# Interface mutations in a minibinder designed against a Bacteroidota glycerophosphodiester phosphodiesterase

The target is a glycerophosphodiester phosphodiesterase from Bacteroidota, and the sequence used may represent one domain of the protein.

Target sequence: MKRVLLTLVFGILLSSCNMNQPLVIGHRGAMGHETENTLASVQKAMDLGVDMIEIDVFKIQSGEIVVFHDETVDRLTNGPGKIEEYNIFDLSRLIVNGGHKIPMLQDVLKLIDNKVALNIELKGEDTADKVNHIMNYYIEKQGWSPENFIISSFKWDELREMRKLNPNVQIAVLTEENPVDAIPVAKELNAVAINPYFKNLDLETANKIREAGLKIYVWTVNEDFDIDAMKRIGVDGIITNYPERLQ

The binding site combines helical surfaces with adjoining strands and loops, and mixes hydrophobic, polar and charged side chains. The starting design is a helical minibinder of 71 residues.

Starting sequence: MFQLDDDDDLTRRAKYRRYLRAAWKLARGDLDDDSEEDYAALLRGYGGDEEALEELLEMIKDNPEVIFAPD

Here is the predicted structure of the unmutated complex.
């Protein structure tokens, strides 16, 4: 009796610890450790054992999908100007801080090789068509699971275009405003999640999102105090620069 | 900056796609009778900078089918 009771209590504690842990989502890879949105940052996130990696994409002037966050290249590269005005022939000459190259989306997909889920943020204009084509190539030809893709954006019309092109892909709705205001568009899109700014999320708004049948992936939560607060709210995932802090 | 040719019948996007198709063929090693002209045209676009051309070829060599996706 004592050994059986101790075993049950120990099993319950282990299950409780595991059942309520949010997904660990690496922001622009692991940008707290390696230059954001580079292959090095993506590899670092994988080495840290994340559940999912988040990256940002633009369609450049010549039509390729590249992995980058800012509208301009000036902060992170040796060149100036708007990334959407670059062609691939000039973009291939840019050097990212730390000696890195701007990846094509395909470079990130090859590196991850279906081992970790990927959240692709449609950061720029008119990305949905080419992102959908690339994603489907890797699903059909390179062994990727459709379940390992999520498409997200603050540009809700880009998400509407993605849903028009792909009725099955997982969509997450990004918002910096009141998270409840994203529920109607999330339902319109048959989205899986809302990705709110963590400072605009409290228990009341989180409950409204969950009552709507939506998951919550908060961004960008780096400090231990804020990580603990989001865990107490019961969010489904935390997008962070420092994946190791979620342990 | 990469120098586009003066073909008035093509949009900027179409000119880049033509050069990209040529570069992709070279990067794969799928050489044909046009390959010497394609290399020369790409090199002229780079103002004779062979290192820049090789960086492009290295960047695209492993992404064959997606280069020709519809816009």
């Amino acid at each position: 009796m004592k050994r059986v009771l101790l075993t049950l209590v120990f099993g319950i504690l282990l299950s409780s610890c595991n059942m309520n842990q949010p997904l660990v989502i690496g922001h622009r890879g692991a940008m707290g450790h390696e230059t954001e949105n580079t292959l090095a940052s993506v590899q670092k996130a994988m080495d840290l054992g994340v559940d999912m990696i988040e990256i940002d994409v633009f369609k450049i002037q010549s039509g390729e999908i590249v992995v980058f966050h800012d509208e301009t290249v000036d902060r992170l590269t040796n060149g100036p100007g708007k990334i959407e005005e670059y062609n691939i022939f000039d973009l291939s000459r840019l050097i990212v801080n730390g000696g890195h190259k701007i990846p094509m989306l395909q470079d990130v997909l090859k590196l991850i090789d279906n081992k970790v889920a990927l959240n692709i943020e449609l950061k720029g204009e008119d990305t949905a068509d080419k992102v959908n084509h690339i994603m489907n190539y890797y699903i059909e030809k390179q062994g990727w699971s459709p379940e390992n893709f999520i498409i997200s954006s603050f540009k809700w019309d880009e998400l509407r275009e993605m849903r028009k092109l792909n009725p099955n892909v997982q969509i997450a709705v990004l918002t910096e405003e009141n998270p409840v205001d994203a529920i109607p568009v999330a339902k319109e899109l048959n989205a899986v999640a809302i990705n709110p700014y963590f400072k605009n999320l409290d228990l009341e708004t989180a409950n409204k999102i969950r009552e709507a049948g939506l998951k919550i992936y908060v961004w960008t939560v780096n400090e231990d105090f804020d990580i603990d607060a989001m865990k107490r709210i019961g969010v489904d995932g935390i997008i962070t620069n420092y994946p190791e802090r979620l342990q | 900056m990469f120098q586009l040719d003066d073909d008035d019948d093509l949009t900027r996007r179409a000119k880049y796609r033509r050069y990209l198709r040529a570069a992709w063929k070279l990067a794969r090693g799928d050489l044909d009778d046009d390959s010497e002209e394609d290399y020369a045209a790409l090199l002229r676009g780079y103002g004779g900078d062979e290192e820049a051309l090789e960086e492009l070829l290295e960047m695209i060599k492993d992404n064959p089918e997606v280069i020709f996706a519809p816009d």

All structures and binding outcomes here come from computation, not experiment. Each round mutates the parent, the best binder so far, and compares the variant with it.

## Round 1: Met59Asn + Val66Lys

Binder Met59, in helix 3, lies against target Ile88, Ser92 and Met104, while loop residue Val66 meets target Gln106, Ile134 and Tyr137. If Met59Asn + Val66Lys is introduced, the design is expected to bind far worse, so the parent stays.

No reliable binding arrangement emerges. Both mutations put polar groups against partly hydrophobic surfaces, probably at a cost in desolvation, but their effects cannot be separated.

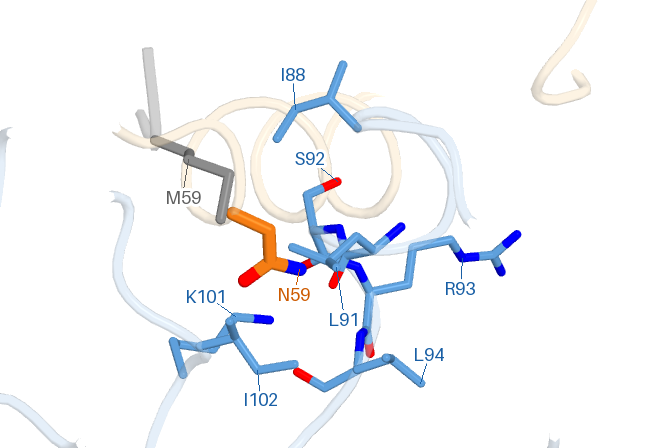
Met59Asn is overlaid on the parent's pose, with the old side chain gray, the new one orange, and target residues including Ile88 and Ser92 blue. In every panel, a dashed line is a polar contact in that particular model; the text follows the consensus of the predictions, so the two can differ.

## Round 2: Phe2Met + Ile67Trp

Binder Phe2, in the N-terminal loop, rests on target Phe89 and makes a backbone hydrogen bond to target Asp90. Loop residue Ile67 has no stable partner. Applied to this binder, Phe2Met + Ile67Trp is predicted to be highly detrimental to binding and is discarded.

The variant cannot be placed with confidence. Lost aromatic packing or the bulk of tryptophan could be responsible.

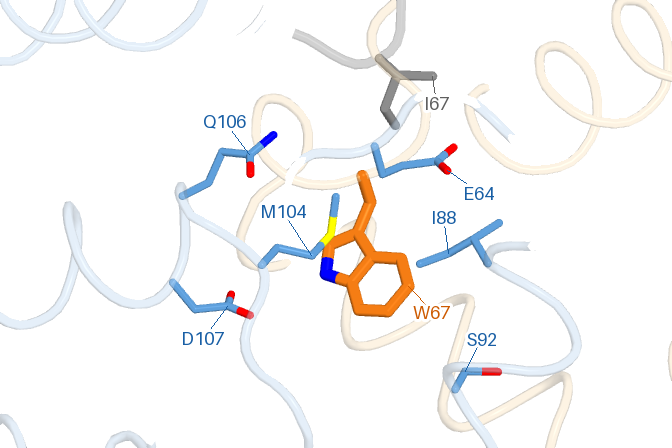
Ile67Trp is overlaid on the parent's pose near target Met104, Gln106 and Asp107.

## Round 3: Phe2Trp + Arg13Tyr + Met59Val

Binder Phe2 and Met59 cover target Phe89 and Ile88, respectively. Arg13, in helix 1, hydrogen-bonds to the target's Gln61 backbone, touches its Ser62 and sits near its like-charged Lys59. Computation predicts that Phe2Trp + Arg13Tyr + Met59Val greatly weakens binding, and the parent is retained.

The modelled complex is uncertain. Three interface side chains change shape together, so none can be singled out.

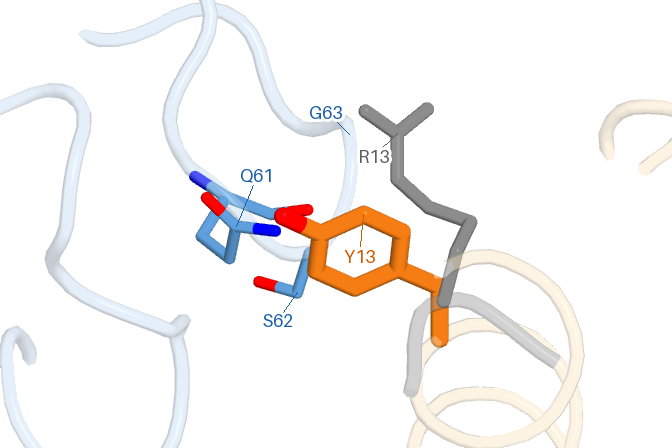
Arg13Tyr is overlaid on the parent's pose beside target Gln61, Ser62 and Gly63.

## Round 4: Phe2Lys + Leu56Met

Binder Phe2 and Leu56 both touch target Phe89, and Leu56, in helix 3, also reaches target Ile88. Against the target, Phe2Lys + Leu56Met makes for a much worse predicted binder and is dropped.

No dependable pose is found. Exchanging a ring for a charge, and a branched side chain for a flexible one, plausibly loosens the packing around target Phe89.

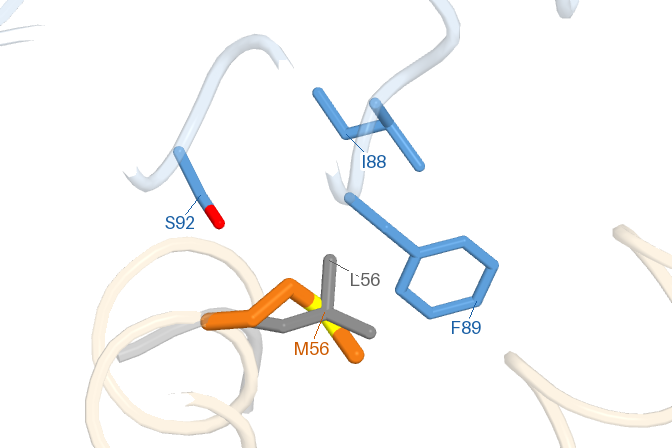
Leu56Met is shown with target Ile88, Phe89 and Ser92.

## Round 5: Met1Arg + Leu56Phe + Ile60Val

Binder Met1 only grazes target Asp90 and Arg93, Leu56 sits on target Ile88 and Phe89, and Ile60, also in helix 3, has no persistent contact. Against the parent, Met1Arg + Leu56Phe + Ile60Val is predicted to give a better binder, which becomes the new parent.

Phe56 keeps both partners and adds target Ser92, whereas Arg1 and Val60 make little or no contact. Elsewhere, binder Arg13, Leu20 and Tyr46 gain target Gly63, Glu64 and Arg93, respectively. Met59 loses target Met104, and Asn63 loses its hydrogen bond to target Lys110. Fuller packing by the larger ring is a likely contributor, although it is not tested alone.

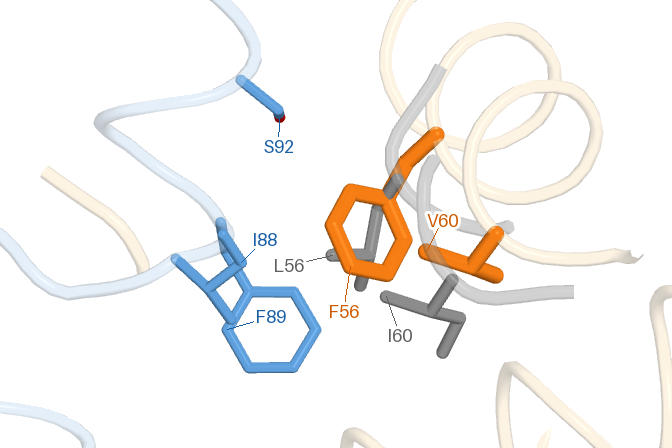
Leu56Phe and Ile60Val are shown with target Ile88, Phe89 and Ser92.

## Round 6: Tyr46Phe + Asn63Ala

Binder Tyr46, in helix 2, lies against target Phe89 and Arg93 and hydrogen-bonds to the Phe89 backbone. Loop residue Asn63 hydrogen-bonds to target Gln106. If Tyr46Phe + Asn63Ala is introduced, the design is expected to bind better, and both mutations are carried forward.

Both hydrogen bonds disappear, but Phe46 preserves the ring packing. Ala63 has no lasting contact, while binder Pro64 gains target Gln106, Val66 gains target His133, and Pro70 forms a backbone hydrogen bond to that histidine. The lost bonds may scarcely have repaid their desolvation cost, or the C-terminal loop may now settle more favorably.

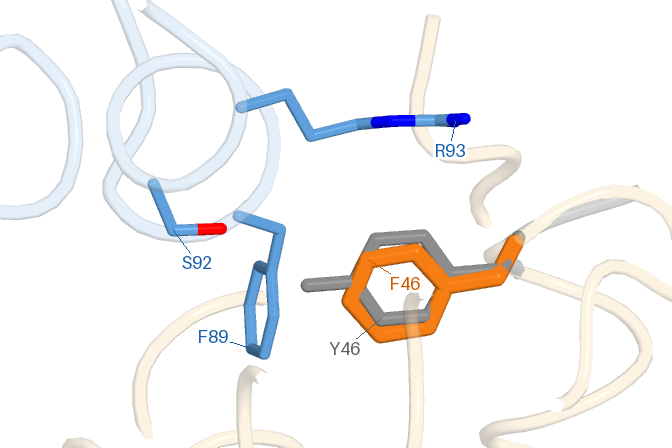
Tyr46Phe is shown with target Phe89, Ser92 and Arg93.

## Round 7: Phe2Tyr + Asp71Ala

Binder Phe2 contacts target Phe89 and Asp90, and the terminal Asp71 forms a salt bridge with target Lys59. Applied to this binder, Phe2Tyr + Asp71Ala is predicted to be detrimental to binding and is not kept.

Tyr2 reproduces the phenylalanine's contacts. Ala71 gives up the salt bridge and touches target Asp129 and Lys130, while binder Val66 gains a backbone hydrogen bond to that lysine. The cost may lie in the lost charge pair or in accommodating the tyrosine hydroxyl.

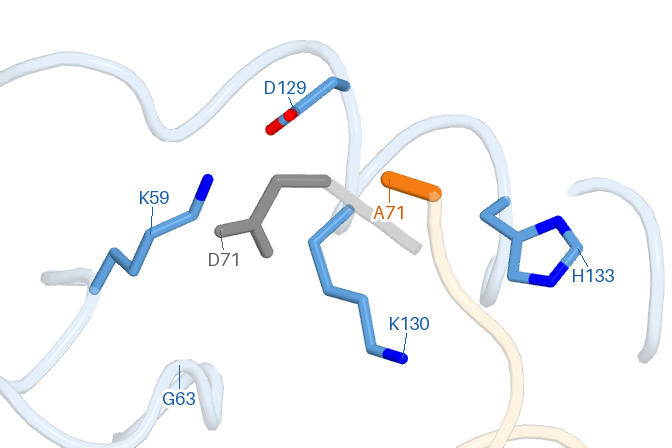
Asp71Ala is shown with target Lys59, Asp129, Lys130 and His133.

## Round 8: Phe2Arg + Val66Lys

Binder Phe2 rests on target Phe89, and Val66 sits among target His133, Ile134 and Tyr137. Computation predicts that Phe2Arg + Val66Lys sharply weakens binding, leaving the parent in place.

As with Val66Lys in round 1, there is no trustworthy pose. Long cationic side chains probably suit these largely nonpolar contacts poorly, though either mutation might dominate.

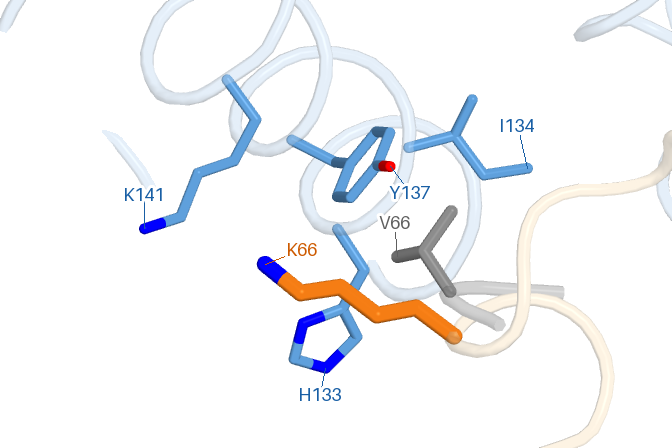
Val66Lys is overlaid on the parent's pose near target His133, Ile134, Tyr137 and Lys141.

## Round 9: Arg13Gln + Arg17Thr + Val66Asp

In helix 1, binder Arg13 contacts target Gln61 through Gly63 and lies near target Lys59, while Arg17 lies near target Lys130. Val66 meets target His133, Ile134 and Tyr137. Against the target, Arg13Gln + Arg17Thr + Val66Asp makes for a far worse predicted binder and is set aside.

Gln13 hydrogen-bonds to the backbone of target Ser62, Thr17 has no regular partner, and Asp66 retains only target Tyr137. Binder Ala69 and Pro70 lose their backbone hydrogen bonds to target Lys130 and His133, respectively. Any relief of charge repulsion seems outweighed, perhaps because aspartate unsettles the C-terminal loop.

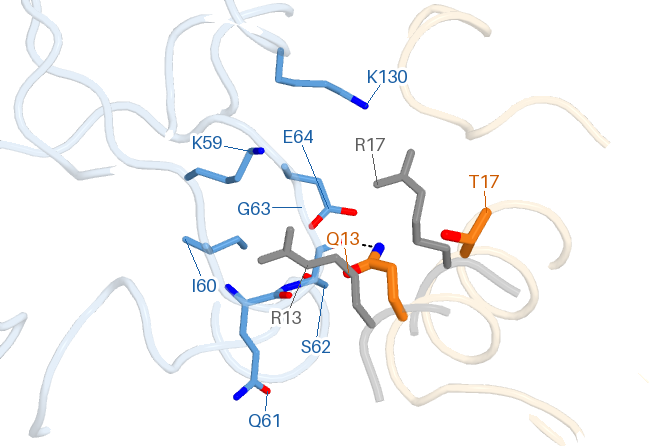
Arg13Gln and Arg17Thr are shown with target Lys59 through Glu64 and Lys130.

## Round 10: Arg1Met + Met59Tyr

In the current parent, binder Arg1 forms a salt bridge with target Asp90, and Met59 touches target Ile88 and Ser92. Against the parent, Arg1Met + Met59Tyr is predicted to leave binding about the same and is not adopted.

Met1 merely brushes target Asp90. Tyr59 keeps the existing contacts, adds target Met104 and hydrogen-bonds to the backbone of target Ile102. The gain and loss may cancel, or both may be small.

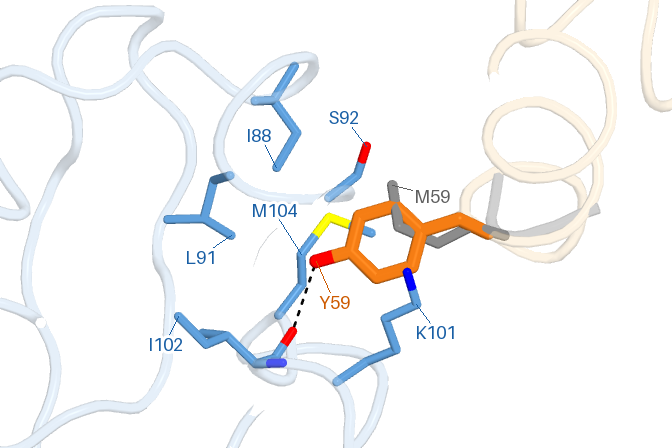
Met59Tyr is shown with target Ile88, Ser92, Ile102 and Met104.

## Round 11: Phe46Glu + Ala69Ile

Binder Phe46 lies against target Phe89 and Arg93. Loop residue Ala69 touches target Lys130 and His133, with a backbone hydrogen bond to the lysine. If Phe46Glu + Ala69Ile is introduced, the design is expected to bind far worse, so the parent stands.

Placement on the target becomes uncertain. Glutamate could in principle pair with target Arg93, but probably cannot replace the ring's packing. Isoleucine may also crowd the loop.

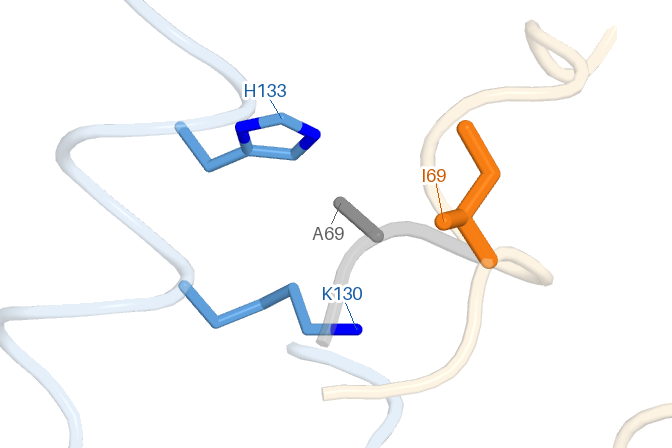
Ala69Ile is shown with target Lys130 and His133.

## Round 12: Phe46Gly + Glu55His

Binder Phe46 spans target Phe89 and Arg93, whereas Glu55, in helix 3, only skims target Lys101. Applied to this binder, Phe46Gly + Glu55His is predicted to be strongly detrimental to binding and is discarded.

No well-defined complex results. Glycine removes the ring and tends to destabilize helices, making it the likelier cause, although histidine may contribute.

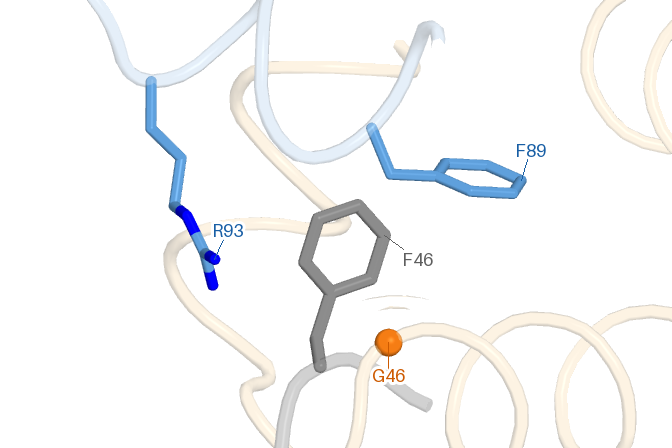
Phe46Gly is shown with target Phe89 and Arg93.

## Round 13: Phe2Leu + Leu42Trp + Ile67Thr

Binder Phe2 sits on target Phe89, which Leu42 in helix 2 just reaches. Ile67 now rests against target Gln106. Computation predicts that Phe2Leu + Leu42Trp + Ile67Thr greatly weakens binding, and the parent is retained.

Without a reliable pose, the cause is unresolved. Lost aromatic contact, crowding by tryptophan and reduced loop packing are all possible.

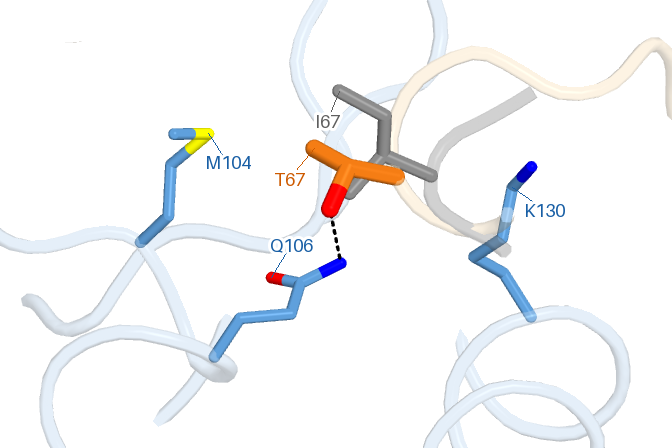
Ile67Thr is shown with target Met104, Gln106 and Lys130.

## Round 14: Phe2Tyr + Phe56Ala

Binder Phe2 and Phe56 share target Phe89, and Phe56 also covers target Ile88 and Ser92. Against the target, Phe2Tyr + Phe56Ala makes for a much worse predicted binder and is dropped.

The variant has no convincing placement. Because Tyr2 preserves its contacts in round 7, the gap left by alanine at position 56 is the more probable explanation.

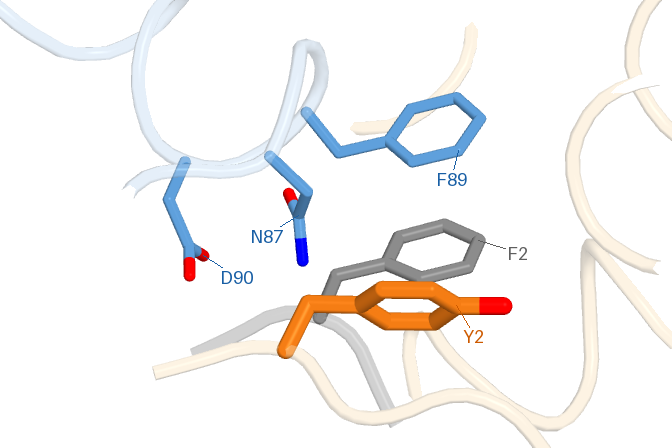
Phe2Tyr is shown with target Asn87, Phe89 and Asp90.

## Round 15: Glu55Asp + Asp71Leu

Binder Glu55 makes marginal contact with target Lys101, and Asp71 pairs with target Lys59. Against the parent, Glu55Asp + Asp71Leu is predicted to leave binding essentially unchanged and is not carried forward.

Asp55 has no stable partner, and Leu71 lies against target Asp129, Lys130 and His133. Binder Pro70 loses its hydrogen bond, and Arg17 is no longer near target Lys130. New packing and reduced repulsion may offset the losses, suggesting that the terminal salt bridge is replaceable.

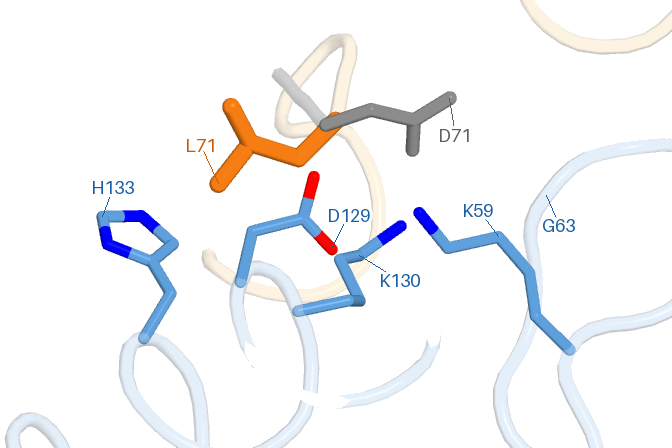
Asp71Leu is shown with target Lys59, Asp129, Lys130 and His133.

## Round 16: Glu55His + Phe56Leu

Binder Glu55 grazes target Lys101, while Phe56 covers target Ile88, Phe89 and Ser92. If Glu55His + Phe56Leu is introduced, the design is expected to bind worse, so the parent stays.

His55 remains peripheral, and Leu56 keeps target Phe89 and Ser92 but loses Ile88. With rounds 5 and 14, this suggests that a large ring fills the site better than smaller side chains do.

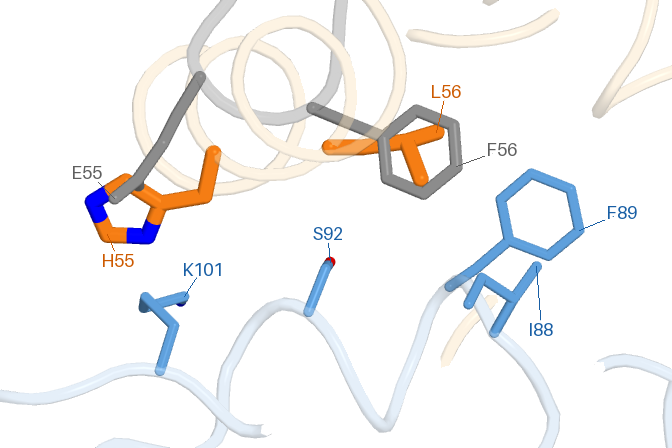
Phe56Leu and Glu55His are shown with target Ile88, Phe89, Ser92 and Lys101.

## Round 17: Arg12Asp + Pro70Gly

Binder Arg12, in helix 1, lightly contacts target Gln61, and Pro70 makes a backbone hydrogen bond to target His133. Applied to this binder, Arg12Asp + Pro70Gly is predicted to be beneficial for binding, and both mutations are kept.

Asp12 stays marginal, Gly70 loses the hydrogen bond and only brushes target Asp129, Lys130 and His133, and binder Tyr16 gains target Gln61. These contacts do not clearly explain the result. Less positive charge on helix 1 or a more flexible tail might help.

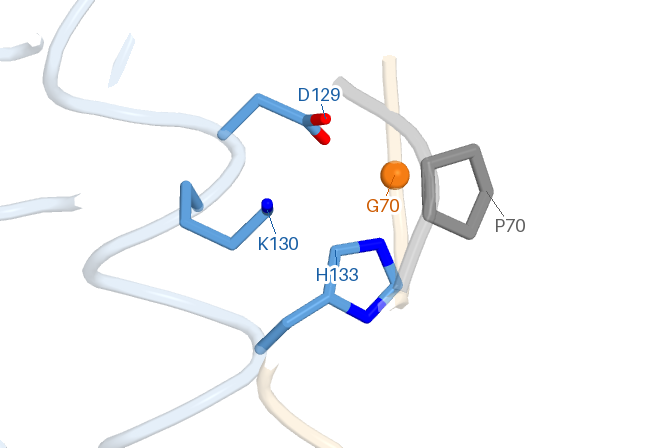
Pro70Gly is shown with target Asp129, Lys130 and His133.

## Met1Arg + Arg12Asp + Tyr46Phe + Leu56Phe + Ile60Val + Asn63Ala + Pro70Gly

The best design overall combines the mutations of rounds 5, 6 and 17. It is predicted to bind far better than the starting design, through a confidently modelled interface.

Final sequence: RFQLDDDDDLTDRAKYRRYLRAAWKLARGDLDDDSEEDYAALLRGFGGDEEALEEFLEMVKDAPEVIFAGD

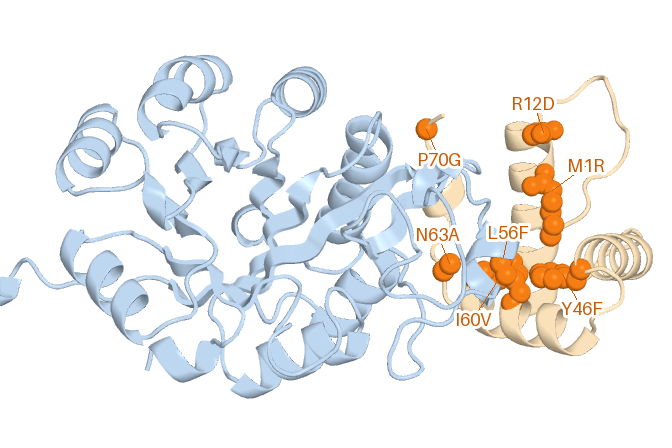
The whole final complex is shown with the target pale blue, the binder pale orange, and side chains that differ from the start as orange spheres.

The predictions favor an aromatic enclosure around target Phe89, supplied by binder Phe2, Tyr16, Tyr19, Phe46 and Phe56. Phenylalanine is present in the best variants at positions 2, 46 and 56, although no mutation is tested singly. Beside this cluster, binder position 59 appears to suit a large, mostly nonpolar side chain, methionine or tyrosine, against target Ile88, Ser92 and Met104.

They also favor nonpolar contacts from binder Pro64, Val66, Ile67 and Ala69 along target Gln106 and the helix bearing His133, Ile134 and Tyr137, with backbone hydrogen bonds to target Lys130. Polar contacts complete the modelled interface: binder Arg13 and Tyr16 hydrogen-bond to target Gln61 and Asn87, and binder Asp49 and Asp62 pair with target Arg93 and Lys110, respectively.

Binder positions 1, 12, 70 and 71 seem more permissive, and several individual hydrogen bonds appear expendable. The predictions argue against replacing Phe2, shrinking the side chains at 46 or 56, or placing a charge at 2, 46 or 66.